Target, a single-stranded DNA-binding protein from an unclassified Crossiella: MLGDTMITLIGELVADPELRKTSTGTPVCNFTVTSPRRRYDRDAGCWQAALPLILRCTIWRGQAENFVASLREGDRLIVHGRLRPRTFTTSDGASRTALELEIAECGPSLLHSTAVPAPSHVHDEQDIDVDDDTQGHR

Starting nanobody binder, numbered sequentially along the chain: EVQLQASGGGLVQAGGSLRLSCAASRSKHRIVYFGWYRQAPGKQRELVASIVGSHATTYPDSVKGRFAISRDNAENTVYLQMNSLKPEDTAVYYCNTLLDNFEEFWGQGTQVTVSS

Predicted starting complex, target first:
């Protein structure tokens, strides 16, 4: 898509993820990533609290299943994806736009914890390239 | 629209404790953030505690270790436990919330007065 902006951020998972399916059966998970913000106040010689970063994310299909199986509330993660605008109507009828992240890739942060990859349940990933020889190379 | 009802303020001696509460009305959107702010006369409003989800809390140094924010999702209510209160904590305390659609709502505030 022309005009796509890709970002990477590191934060904490706000709640246990839940897997949902669309009406056509497509797996999806919506989740929120947060990171605290603090500002040092030189005049006071101390740290002030600031509104934390809060970003809603959407992850699809097999990666959504892997996400729900792998991460829990409080886990630190790295997310990479496309910023997308979402328009909504406020309770007073005004139209507003927020930014959300459509996940391309993500993973647990290893800064303070370990992780052991396990195979996904992918036998139903559907081999979309059963007869595809257009590449042959890497 | 979310309506916020704050309570629990009052007059207390230095060294004492108060527990503020702030009940939010139900909404079709999930509340992802609660914050407690305070504003003393002649001062700017400042954030004194925040919670994202159920566990991600933040405090400025001025109250860290003395104040504790918590929430009860079943009652849609946030609390601020304030211990070891000092006269400098005297202010009007406000709660606010942020929904998952980024709408923000504020309560009317409750006065906390700490006498020396």
């Amino acid at each position: 898509m022309l005009g796509d902006t890709m970002i990477t951020l590191i934060g904490e998972l706000v709640a246990d993820p839940e897997l949902r399916k669309t009406s056509t059966g497509t797996p999806v998970c919506n989740f929120t990533v947060t990171s605290p913000r603090r500002r040092y106040d030189r005049d006071a010689g101390c740290w002030q609290a600031a509104l934390p970063l809060i970003l809603r994310c959407t992850i699809w299909r097999g990666q959504a299943e892997n996400f729900v199986a792998s991460l829990r509330e409080g886990d630190r993660l790295i997310v990479h994806g496309r910023l997308r605008p979402r328009t909504f109507t406020t309770s007073d009828g005004a139209s507003r736009t927020a930014l959300e992240l459509e996940i391309a890739e993500c993973g647990p942060s290893l800064l303070h914890s370990t992780a052991v990859p396990a195979p996904s349940h992918v036998h139903d990933e559907q081999d979309i390239d059963v007869d595809d020889d257009t590449q042959g190379h890497r | 629209e979310v309506q916020l009802q704050a309570s629990g303020g009052g007059l207390v001696q230095a060294g004492g404790s108060l527990r503020l509460s702030c009940a939010a009305s139900r909404s079709k959107h999930r509340i992802v953030y609660f914050g407690w702010y305070r504003q003393a006369p002649g001062k700017q409003r400042e954030l004194v505690a925040s919670i994202v989800g159920s566990h991600a809390t933040t405090y400025p140094d001025s109250v860290k270790g003395r104040f504790a924010i918590s929430r009860d999702n079943a009652e849609n209510t946030v609390y601020l436990q304030m211990n070891s209160l000092k006269p400098e904590d005297t202010a009007v305390y406000y709660c606010n919330t942020l929904l998952d659609n980024f709408e923000e709502f504020w309560g009317q505030g409750t006065q906390v007065t700490v006498s020396s």

All structures and outcomes here come from a structural model, so they are plausible predictions that no experiment has checked.

## Mutant 1: V52M/E103Q

In the binder's CDR2, V52 rests against target V14, T34, P52 and I54. In CDR3, E103 touches target T90 and hydrogen-bonds to S91. Predicted binding is far weaker, and the starting design remains the parent sequence. The model cannot place this mutant reliably, so its contacts offer no explanation, and either substitution could be responsible.

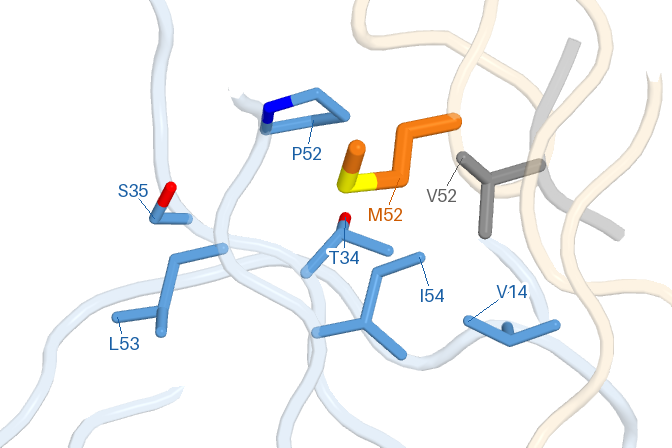
V52M near target V14, T34, P52 and I54, with the old side chain gray, the new one orange and target residues blue. Throughout, dashed lines are the polar contacts of just the one model drawn; only those that persist from model to model count as bonds in the text.

## Mutant 2: N101H/F102M

These CDR3 neighbors touch target F88 and A98, respectively. The mutant ranks better and becomes the parent sequence. H101 keeps the F88 contact and adds a backbone hydrogen bond to target R86, while M102 reaches target R56 as well as A98. Elsewhere, binder R30, V32 and L98 gain contacts as framework L47 and P60 lose some. A ring beside F88 and a flexible methionine may seat the loop better, though neither substitution can be credited alone.

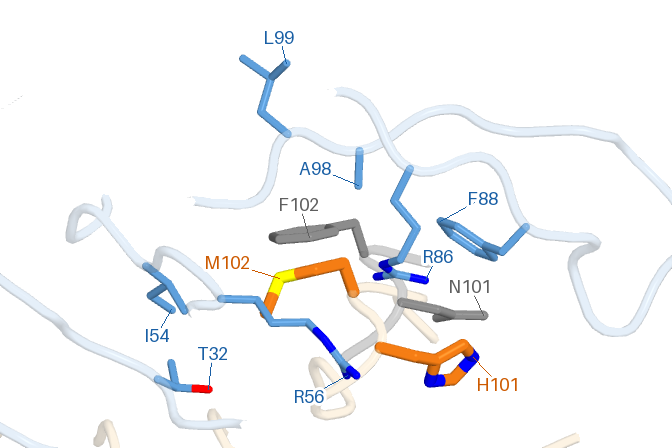
N101H/F102M with target R56, R86, F88 and A98.

## Mutant 3: Y59T

Y59, in CDR2, only grazes target R38 and A49. Predicted binding is essentially unchanged, and the parent sequence stays. T59 just brushes A49, while binder D61 gains a backbone hydrogen bond to target Q48. The aromatic ring seems to contribute little at this margin of the interface.

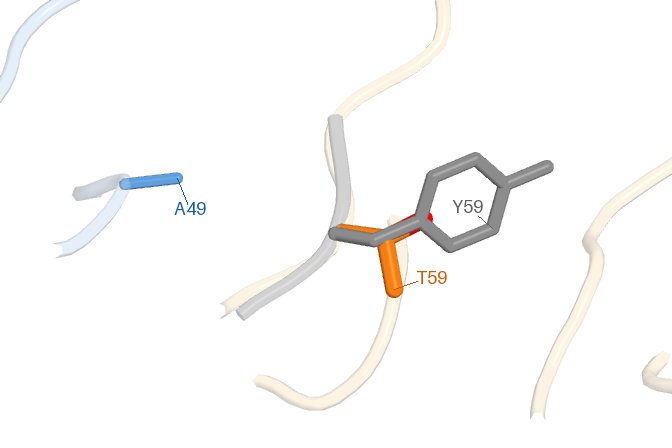
Y59T beside target A49.

## Mutant 4: R30S

In CDR1, R30 lies against target A15 and forms a salt bridge with E18. The mutant ranks about level with the parent sequence, which is retained. S30 makes no lasting target contact, and binder H55 loses a hydrogen bond to target E12. The salt bridge appears dispensable, perhaps because exposed charges are already well satisfied by water.

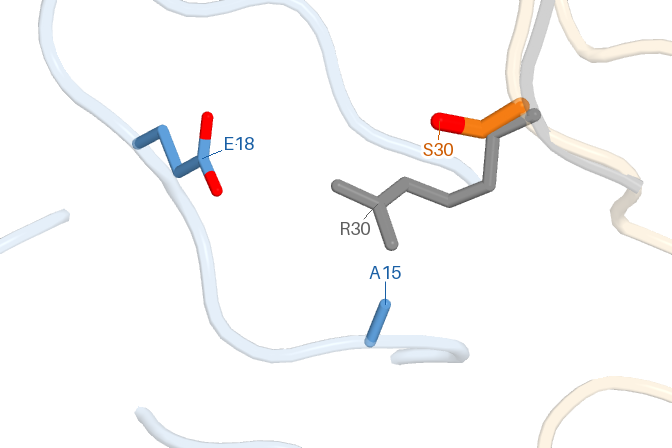
R30S with target A15 and E18.

## Mutant 5: R30K/V32L

Both substitutions fall in CDR1, where R30 meets target A15 and E18, and V32 touches target V14. This mutant is predicted to bind more weakly and is dropped. K30 only skims target D16 and E18, and L32 contacts target T32 in place of V14. Since serine is tolerated at position 30, the larger leucine is the likelier cause.

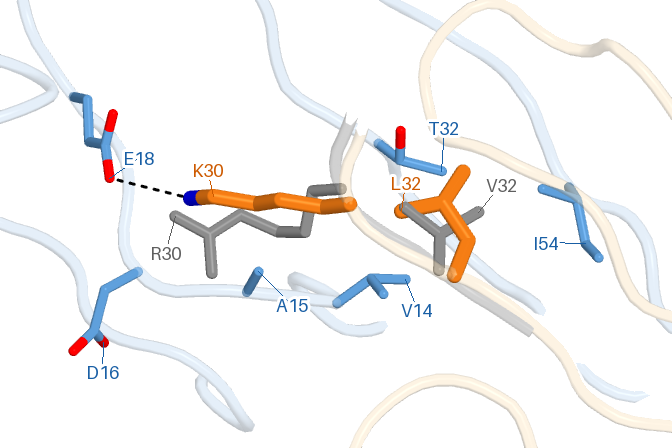
R30K/V32L with target V14, D16, E18 and T32.

## Mutant 6: L98R

L98, in CDR3, sits against target I54. Arginine here is predicted to destabilize the complex, so leucine stays. R98 makes only glancing contact with target L51 and I54, and new contacts from binder L47, P60 and M102 do not compensate. A charged side chain is probably a poor partner for these nonpolar residues.

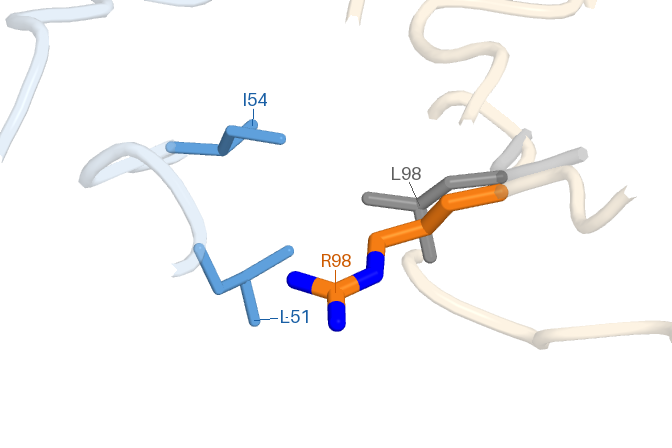
L98R with target L51 and I54.

## Mutant 7: G53Y

G53, in CDR2, makes only faint contact with target V14 and E73. The mutant ranks worse and is set aside. Y53 touches target V14, A15 and E73, but neighboring binder S54 loses its backbone hydrogen bond to E73. The ring may crowd the loop, or the turn may need glycine's backbone freedom.

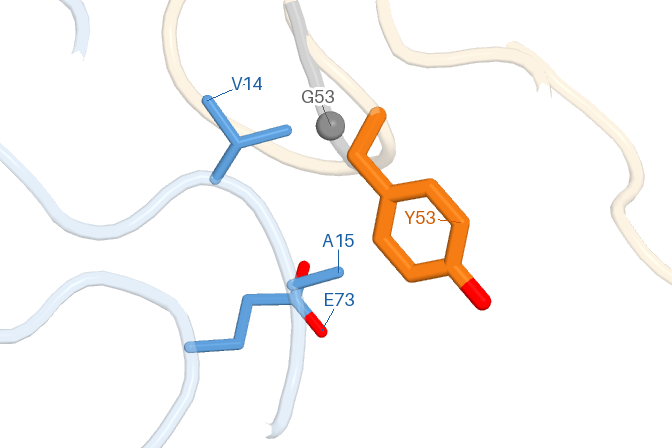
G53Y with target V14, A15 and E73.

## Mutant 8: V32A/G53R

Binder V32 contacts target V14, and G53 lies just within reach of V14 and E73. By the model, this mutant is much less likely to bind, and it is discarded. A32 still touches V14, and R53 forms a salt bridge with E73. However, binder S54 loses a hydrogen bond to E73, and binder V52 loses target P52. A large residue at 53 again seems to disturb CDR2, although V32A may share the cost.

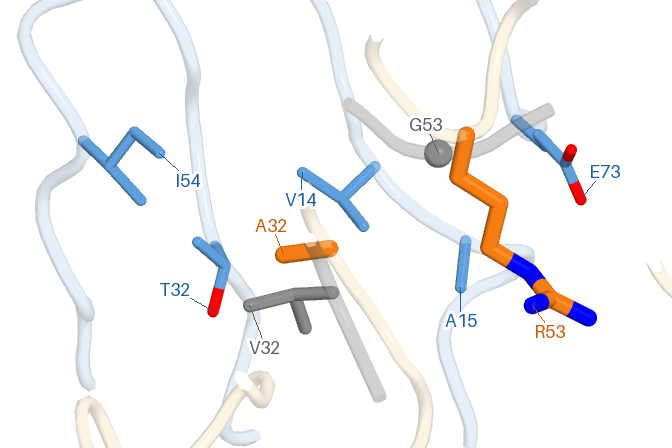
V32A/G53R with target V14, A15 and E73.

## Mutant 9: A56N

A56, in CDR2, hardly reaches target E12. The mutant is predicted to bind more tightly and becomes the parent sequence. N56 lies against E12 and hydrogen-bonds to it, while binder H55 gives up its own bond to that residue. The amide probably has the length and donor geometry to serve this carboxylate better.

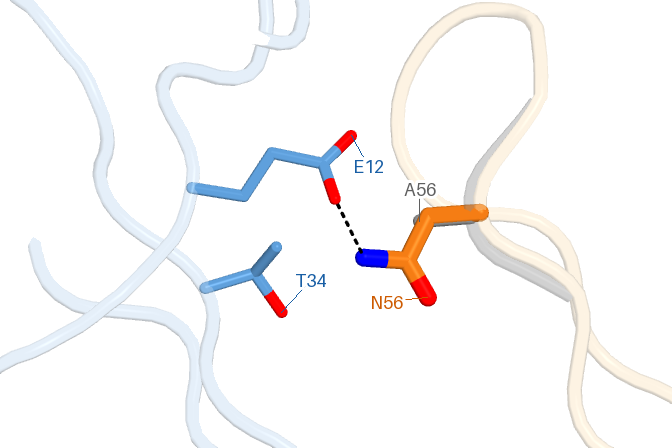
A56N with target E12 and T34.

## Mutant 10: S50T/G53Y

In CDR2, S50 lightly brushes target P52, as G53 does target V14 and E73. The pair ranks far worse, leaving the parent sequence in place. T50 settles against P52 and Y53 against target V14 and A15, but binder R30, V32 and V52 lose contact with those same residues. Tyrosine, already unfavorable alone, may be displacing its neighbors. The effect of S50T cannot be separated out.

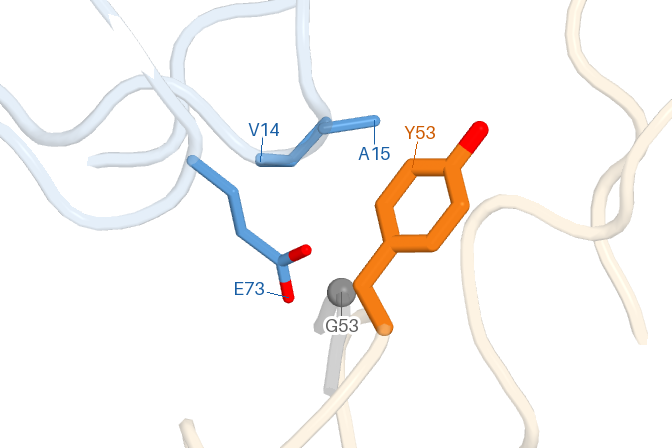
G53Y with target V14, A15 and E73.

## Mutant 11: H101A

Binder H101 touches target F88 and hydrogen-bonds through its backbone to R86. Predicted binding is weaker with alanine, so histidine is kept. A101 loses both interactions and only grazes target I54, while framework L47 and P60 regain contacts. The histidine ring likely helps hold CDR3 where its backbone can reach R86.

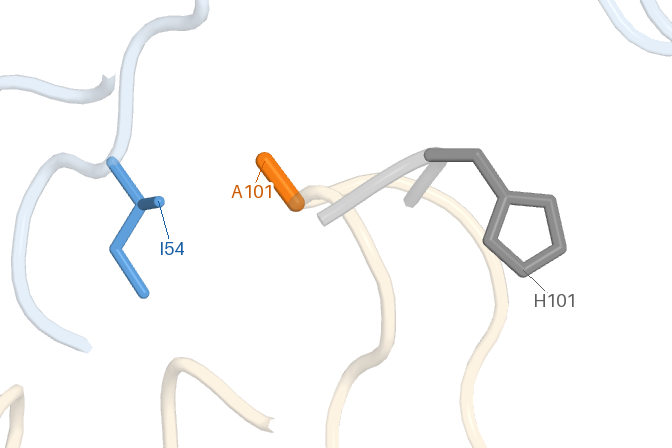
H101A near target I54, with the old binder laid onto the new pose.

## Mutant 12: R30H/F105Y

Binder R30 contacts target A15 and E18, and F105, in CDR3, rests on target S91. Together the substitutions are predicted to destabilize the complex, and neither is kept. H30 has no persistent target contact, Y105 scarcely meets S91, and binder E103 loses a hydrogen bond to S91. Given the tolerance for serine at 30, the added hydroxyl at 105 is the more plausible, though unproven, cause.

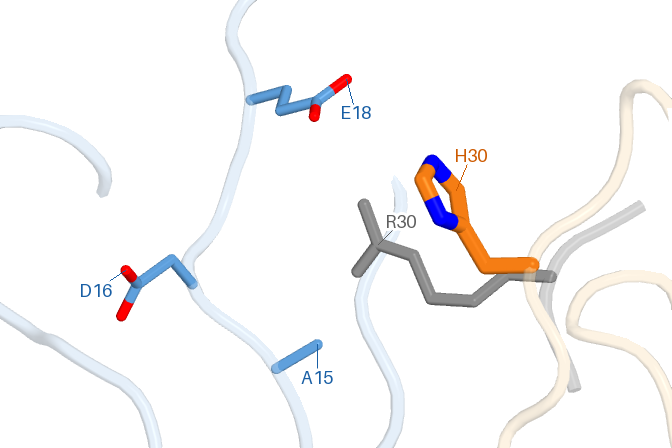
R30H with target A15, D16 and E18.

## Mutant 13: Y33F/S50T

Y33, in CDR1, lies against target L51 and I54, while binder S50 is at the fringe of target P52. This mutant ranks better and takes over as the parent sequence. F33 touches L51, P52 and I54, T50 closes onto P52, and binder L47 gains L51. Removing a hydroxyl and adding a methyl group plausibly both suit this hydrophobic patch, but their shares are unknown.

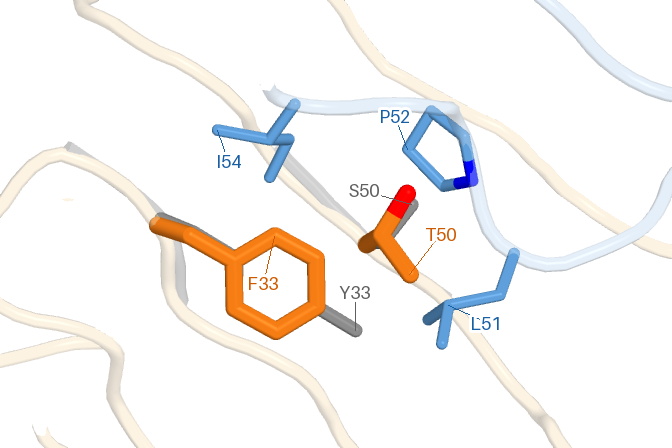
Y33F/S50T with target L51, P52 and I54.

## Mutant 14: R30K

Binder R30 still touches target A15 and pairs with E18. The model finds no appreciable change in predicted binding, and arginine stays. K30 preserves the salt bridge but not the A15 contact. This tolerance strengthens the suspicion that V32L causes the decline in mutant 5.

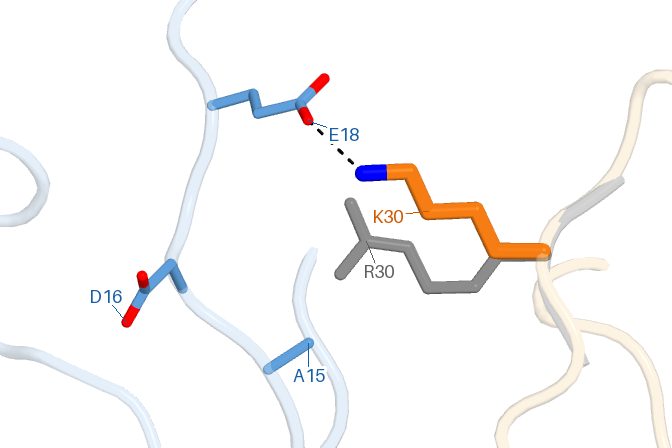
R30K with target A15, D16 and E18.

## Mutant 15: L98H

Binder L98 again starts out against target I54. The mutant is predicted to bind more weakly and is not adopted. H98 makes only marginal contact with I54, and binder V52 loses that residue as M102 gains it. As with arginine, a more polar side chain seems to cover I54 less well than leucine.

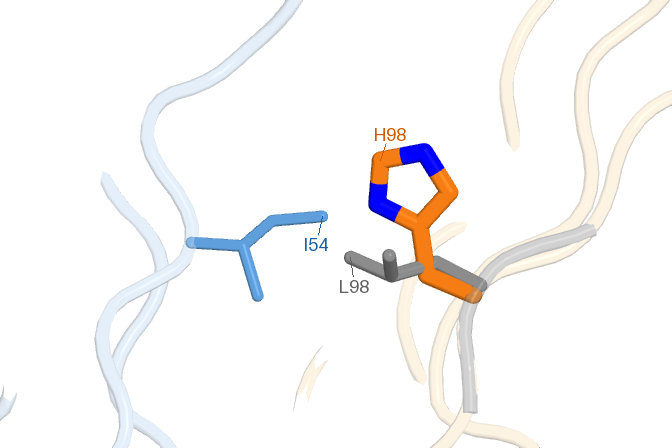
L98H beside target I54.

## What the predictions favor

The best design is mutant 13, carrying Y33F/S50T/A56N/N101H/F102M. It ranks far better than the start, and its interface is modelled with confidence.

Final sequence: EVQLQASGGGLVQAGGSLRLSCAASRSKHRIVFFGWYRQAPGKQRELVATIVGSHNTTYPDSVKGRFAISRDNAENTVYLQMNSLKPEDTAVYYCNTLLDHMEEFWGQGTQVTVSS

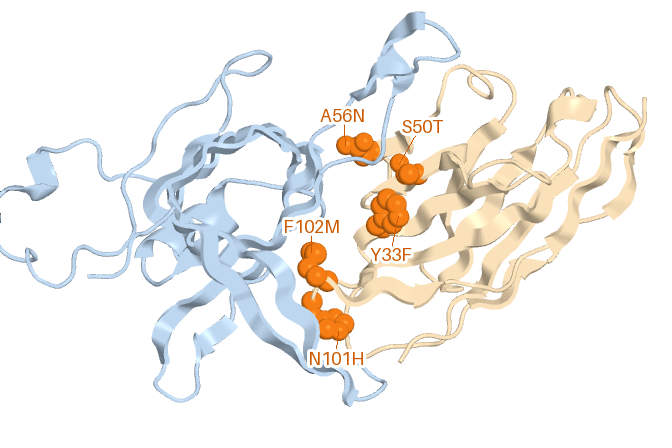
The final complex, with the target pale blue, the binder pale orange and side chains that differ from the start as orange spheres.

The predictions favor nonpolar cover for target V14, L51, P52 and I54. The binder supplies it through valines at 32 and 52, an aromatic ring at 33, threonine's methyl group at 50 and leucines at 47 and 98.

Around this patch, they favor neutral hydrogen-bond donors for the target's acidic residues: binder N56 for E12 and S54 for E73, with glycine retained at 53. In CDR3, the preferred design sets histidine at 101 against target F88, methionine at 102 against R56 and A98, and glutamate at 103 against T90 and S91. Binder positions 30 and 59 appear tolerant.

The model argues against large side chains at binder position 53, charged or polar ones at 98, and alanine at 101. V32A, V32L, V52M, E103Q and F105Y warrant caution, although each appears only in combination. Above all, avoid adding a contact that displaces neighboring ones, even when the addition is a salt bridge.